Fitting a nanobody to a GatB/YqeY domain protein

How does a binder hold a site made partly of helices and partly of proline-rich loops? Prolines offer nonpolar rings but no backbone hydrogen to donate, while nearby charged groups need partners if they are to give up water. That is the problem posed by our target, a GatB/YqeY domain-containing protein from Gemmatimonadota. All structures here are computed, as is every verdict on whether binding rises, falls or holds.

The target: MRSQARSGSASSMPLSGKTAAGHGRHVPPDPSLADTLQAALATSRKAQEKDRTLLLGTLLAEVKNRRIELRRDLTEDEVIDVFRKAIKIRDDAAGQYEQGRRPELAEKERAEIKIIESFLPPPPAPEEIRAVVRQVVASGATDLGRVMGQVMPQFKGRVDGRVINRIVREELEAR

The starting nanobody: QVQLQESGGGLVQPGGSLRLSCAASGTSAFIYQTGWYRQAPGKERELVASIIGLDATLYAESVEGRFTISRDNVKNTLYLQMNSLKPEDTAMYYCRDSATKSWGQGTQVTVSS

Numbering runs sequentially along each chain, without an antibody scheme. Each round edits the parent, the best nanobody so far. Edited positions are always the binder's, and the residues they touch are the target's.

Round 1 changes G to E at position 53 and L to F at position 58, both in CDR2. G53 grazes the target's S118 through P121, and L58 rests against its D35, T36 and A39. Is this likely to hurt the interaction?

Prediction: yes, badly. The model cannot place the variant reliably. Both side chains grow, so crowding at either is plausible.

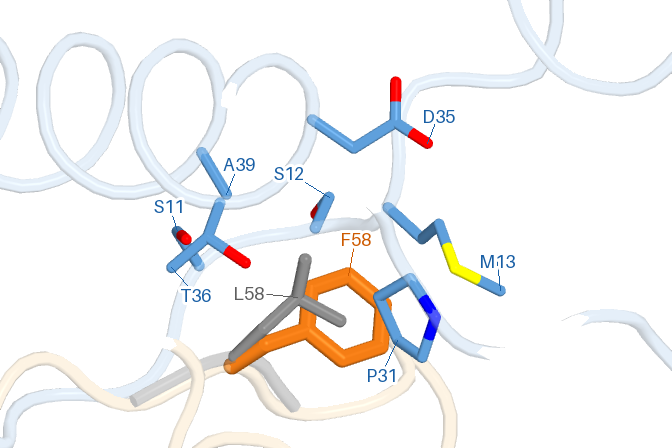
L to F at position 58, overlaid on the parent's pose near target P31, D35, T36 and A39, with old side chains gray, new ones orange and target residues blue. Throughout, dashed lines are the polar contacts of just the one model drawn; the text follows the consensus of the predictions, so the two can differ.

Round 2 makes D to G at position 55, whose backbone hydrogen-bonds to the target's S118, and L to K at position 58, against the same helix patch. True or false: this strengthens binding.

Prediction: false, binding weakens. G55 only brushes S118, and K58 reaches the target's P31 and A39 but leaves D35 and T36. Lysine may cover that helix less well than branched leucine.

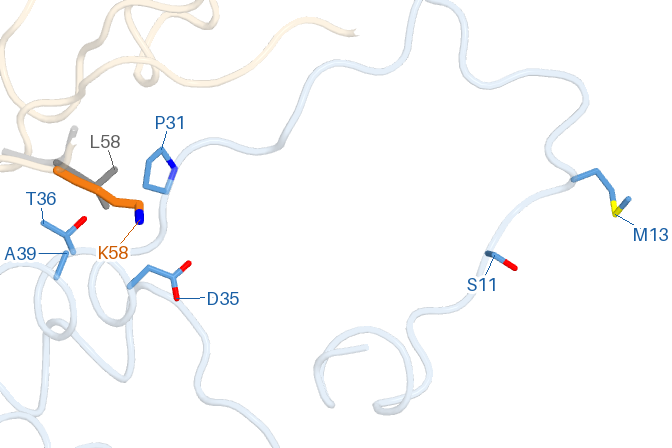
L to K at position 58, near target P31, D35, T36 and A39.

Round 3 pairs L to E at position 58 with S to R at position 98 in CDR3, where serine hydrogen-bonds to the target's D30. Does this compromise binding?

Prediction: yes, severely, and no dependable pose emerges. Glutamate may repel the target's D35, and arginine may be too long for serine's place.

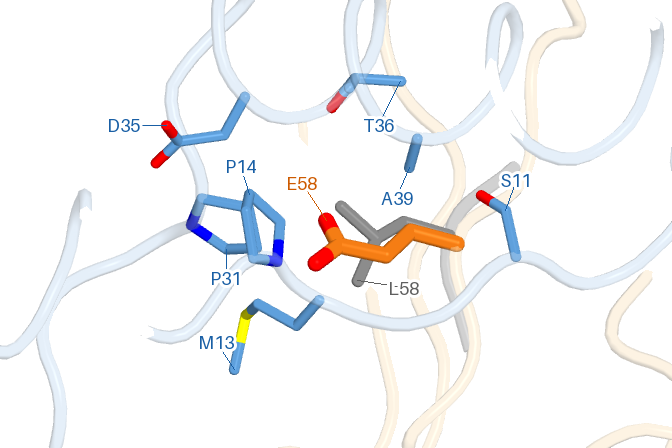
L to E at position 58, overlaid on the parent's pose near target D35, T36 and A39.

Round 4 makes Y to N at position 32 in CDR1, which lies against the target's L120 and P121, and S to A at position 98, beside its D30. True or false: binding changes very little.

Prediction: false, binding improves, and this becomes the parent. N32 keeps contact with P121, and A98 touches D30 without the hydrogen bond. The pose shifts and the binder's A56 gains a backbone hydrogen bond to the target's S118. Smaller side chains may let CDR2 seat better.

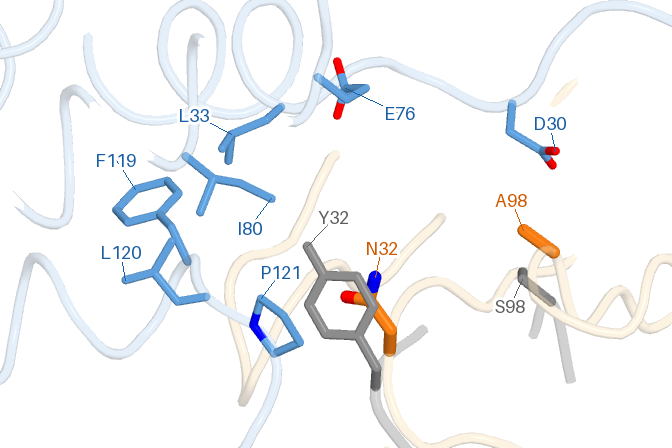
Y to N at position 32 and S to A at position 98, near target D30, L120 and P121.

Round 5 makes S to A at position 50, L to Y at position 54, D to L at position 55 and L to P at position 58. S50 skims the target's P31, L54 bonds backbone to backbone with S118 and L120, D55 with S118, and L58 covers the helix. Should we expect harm?

Prediction: yes, a great deal. No convincing complex forms. Proline may distort the binder's strand, but four edits leave the cause open.

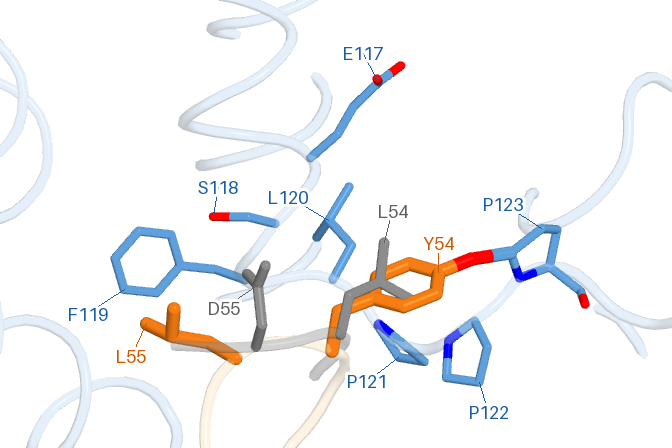
L to Y at position 54 and D to L at position 55, near target E117 through P123.

Round 6 makes I to L at position 31, against the target's P122, and S to R at position 50, just touching its P31. True or false: the grip tightens.

Prediction: false, it weakens sharply, leaving the pose uncertain. The leucine swap is conservative, so arginine's bulk is the likelier cause.

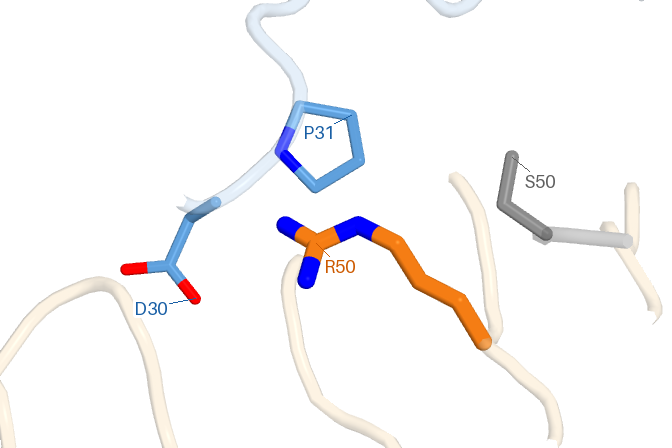
S to R at position 50, near target D30 and P31.

Round 7 makes S to I at position 28 and T to S at position 34, neither in steady contact, plus L to R at position 54 and D to G at position 55, along the target's S118 to P122 stretch. Is binding compromised?

Prediction: no, it improves, and all four edits carry forward. R54 keeps its backbone bonds, adds a salt bridge to the target's E117 and hydrogen-bonds to P121's backbone. G55 retains the S118 bond, and in the shifted pose L58 also reaches the target's P31. Positions 28 and 34 still lack steady contact. Arginine plausibly suits this acidic, carbonyl-rich helix end, though no variant isolates it. Glycine at 55 has now accompanied both a loss and a gain.

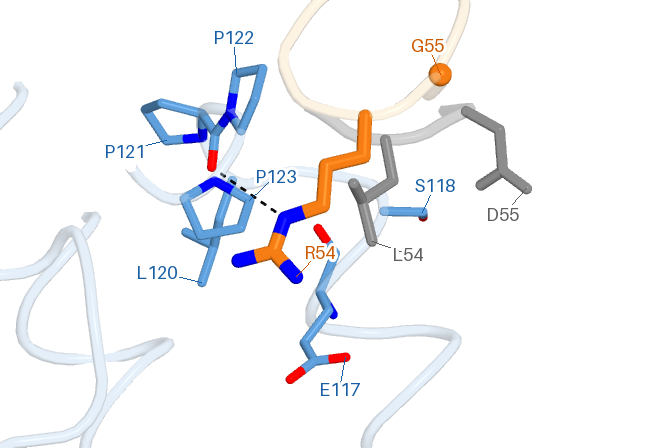
L to R at position 54 and D to G at position 55, near target E117, S118, L120 and P121.

Round 8 makes I to K at position 31, now only grazing the target's P122, and A to D at position 99, which has no lasting contact. True or false: little changes in binding.

Prediction: false, binding improves, giving a new parent. Neither residue gains a contact, and as the pose shifts the binder's Q33 stops nestling against the target's P31. The contacts do not explain this gain.

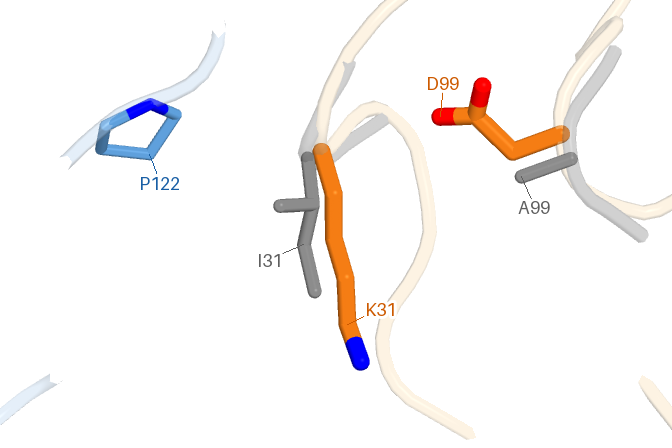
I to K at position 31 and A to D at position 99, with target P122.

Round 9 makes G to F at position 55 and A to N at position 56. Both backbones hydrogen-bond to the target's S118, and A56 also touches F119. Would this hurt?

Prediction: yes, greatly. F55 leans on S118 and N56 hydrogen-bonds to it, but the backbone-to-backbone pairing at both positions goes. The binder's R54 also loses hydrogen bonds to the target's L120 and P121. Larger side chains seem to pry the loop out of register.

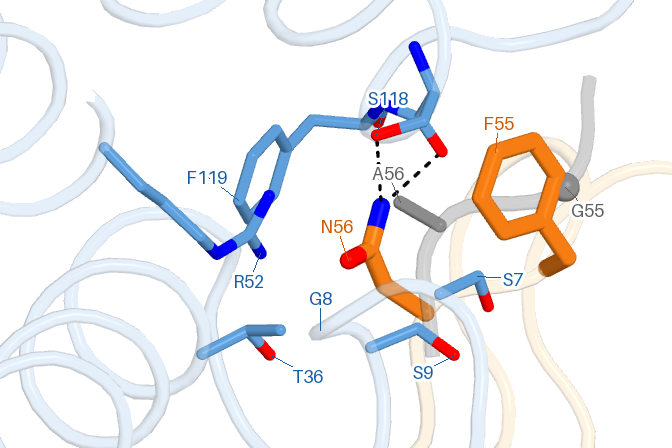
G to F at position 55 and A to N at position 56, near target S9, S118 and F119.

Round 10 makes S to K at position 50, now resting on the target's P31, and I to V at position 52, against its L33 and T36. True or false: binding strengthens.

Prediction: false, it gets much weaker. K50 hydrogen-bonds to P31's backbone and T36, while V52 trades its partners for F119. The binder's framework residues Y37 and L47 lose their holds on the target's D30 and P31. The new bonds apparently cost the wider fit.

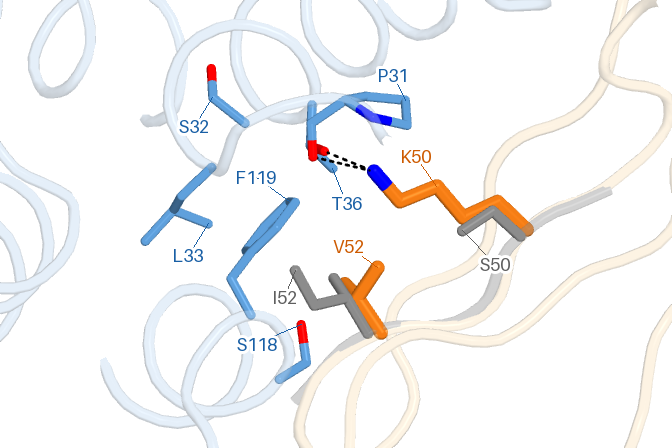
S to K at position 50 and I to V at position 52, near target P31, L33, T36 and F119.

Round 11 makes T to L at position 57, which brushes the target's T36, and L to R at position 58, spanning its P31, D35, T36 and A39. Does binding suffer?

Prediction: yes, it declines. L57 remains peripheral, and R58 keeps only A39, with no salt bridge to D35. Lost nonpolar coverage is a likely reason.

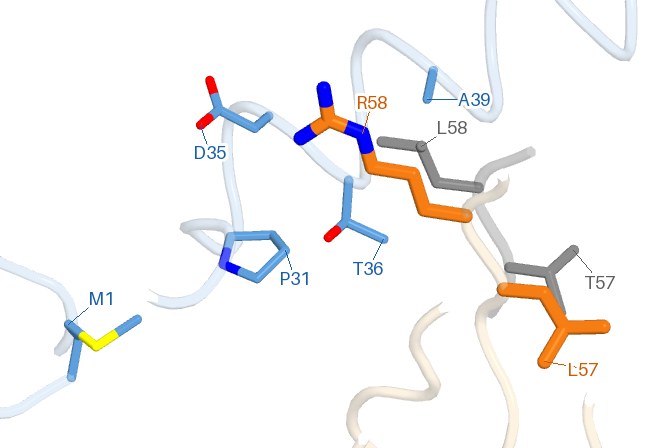
T to L at position 57 and L to R at position 58, near target P31, D35, T36 and A39.

Round 12 makes S to R at position 50, against the target's P31, and G to A at position 53, skimming its S118 through P121. True or false: binding hardly moves.

Prediction: false, it deteriorates steeply. R50 bonds as lysine did, and A53 meets the target's P122. But the binder's Q33 loses its hydrogen bond to P31, and R54 its bonds to the backbones of E117 and S118. Either enlargement may wedge the surfaces apart.

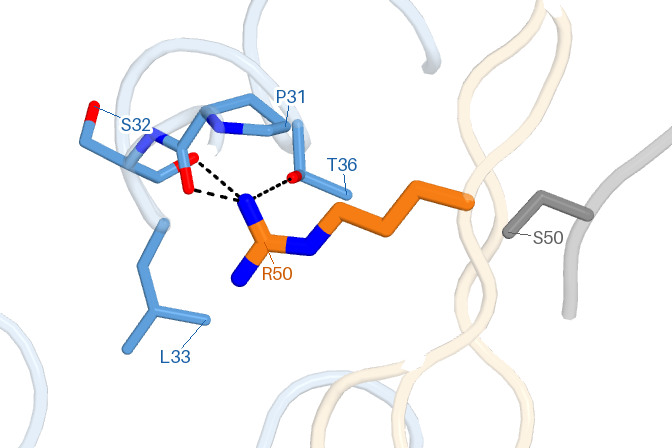
S to R at position 50, near target P31, L33 and T36.

Round 13 makes I to F at position 52, G to S at position 53, R to F at position 54 and A to E at position 98. I52 touches the target's L33 and T36, G53 and R54 line its E117 to P122 stretch, and A98 meets D30. Is this likely to do damage?

Prediction: yes, heavy damage, with no trustworthy placement. Phenylalanine cannot keep the E117 salt bridge, and glutamate would face the acidic D30. Either might contribute.

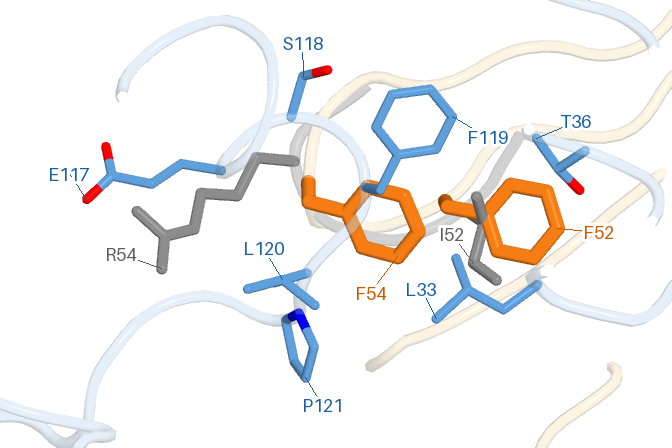
I to F at position 52 and R to F at position 54, overlaid on the parent's pose near target L33, T36 and E117.

Round 14 makes N to I at position 32, I to M at position 52, R to D at position 54 and Y to W at position 59. N32 and Y59 graze the target's P121 and M1 respectively, I52 meets L33 and T36, and R54 pairs with E117. True or false: binding gains.

Prediction: false, it falls far, and the model settles on no pose. Reversing the charge opposite E117 is one suspect among four.

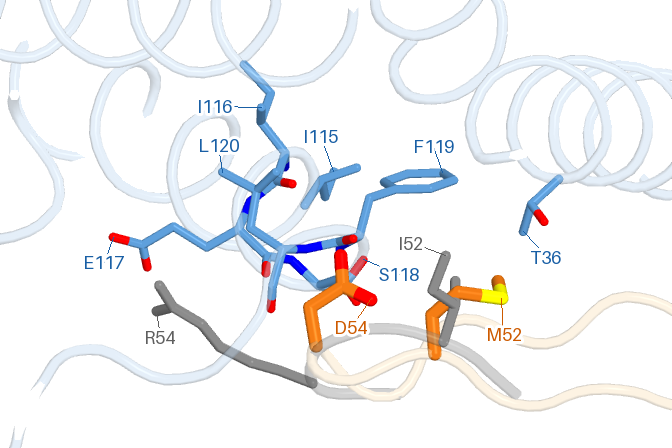
I to M at position 52 and R to D at position 54, overlaid on the parent's pose near target T36, E117 and F119.

Round 15 makes Q to L at position 33, R to G at position 54, G to D at position 55 and L to N at position 58. The old residues hold, in order, the target's P31 backbone, E117 to P122 stretch, S118 and helix around T36. Is binding compromised?

Prediction: yes, drastically. The nanobody docks differently, with its L33 against the target's A93, Q96 and Y97, its N58 scarcely engaged, and positions 54 and 55 free. Removing several anchors together probably forfeits the site.

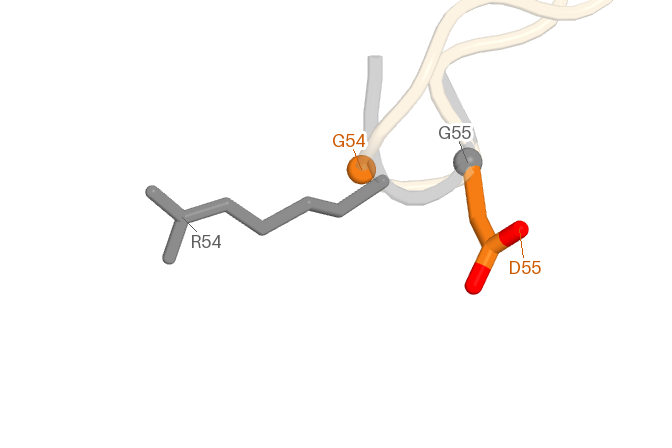
R to G at position 54 and G to D at position 55, with the parent overlaid on the variant's pose and no target residues drawn.

Round 16 makes L to R at position 58, over the target's P31, D35, T36 and A39, and Y to T at position 59, which brushes its M1. True or false: binding stays much the same.

Prediction: false, it deteriorates. R58 keeps P31 and A39 but leaves D35 and T36, and T59 has no steady partner. Again, leucine seems to fit the helix better.

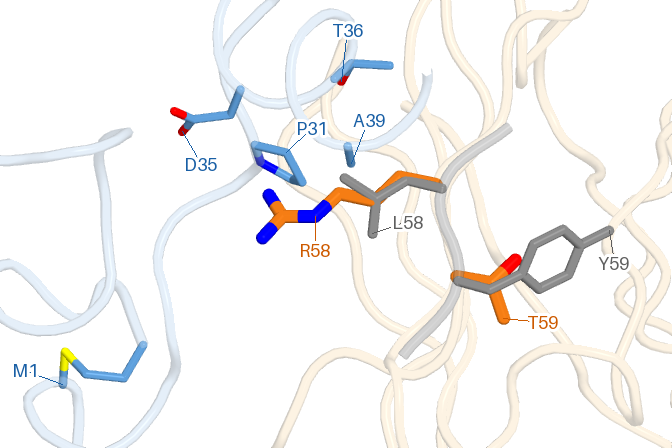
L to R at position 58 and Y to T at position 59, near target M1, P31, D35, T36 and A39.

The best design is the parent from round 8, carrying the edits of rounds 4, 7 and 8. Its interface is confidently modelled, and its predicted binding is far better than the start's.

Its sequence: QVQLQESGGGLVQPGGSLRLSCAASGTIAFKNQSGWYRQAPGKERELVASIIGRGATLYAESVEGRFTISRDNVKNTLYLQMNSLKPEDTAMYYCRDADTKSWGQGTQVTVSS

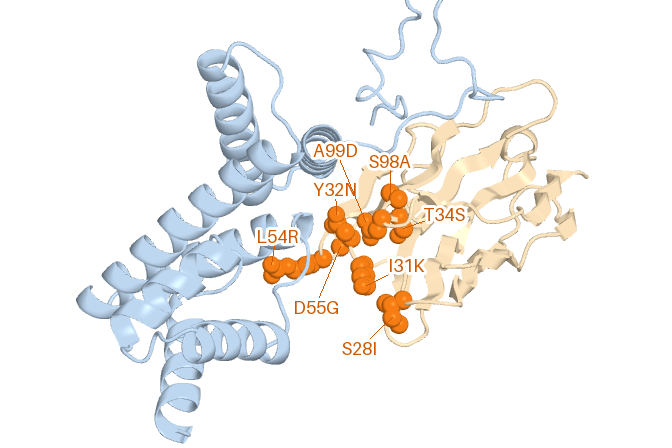
The final complex, target pale blue and binder pale orange, with side chains that differ from the start as orange spheres.

So what does this target want? Because the edits came in groups, each preference is an inference. The predictions favor a CDR2 whose positions 54 to 56 pair backbone to backbone with the target's S118 and L120, with arginine at 54 reaching E117 and small residues at 53, 55 and 56. They favor branched nonpolar side chains over the helix around the target's T36: isoleucine at 52 and leucine at 58, every replacement of which came in a losing variant.

Along the target's V27 to P31 loop, the favored design keeps small residues at 50 and 98, glutamine at 33, Y37 and R96 as partners for D30, and L47 and W103 for nonpolar contact. Its framework E64 also pairs with the target's K46. The predictions disfavor long basic side chains at 50, acids facing the target's D30, D35 or E117, and new hydrogen bonds bought at the expense of the existing backbone pairing.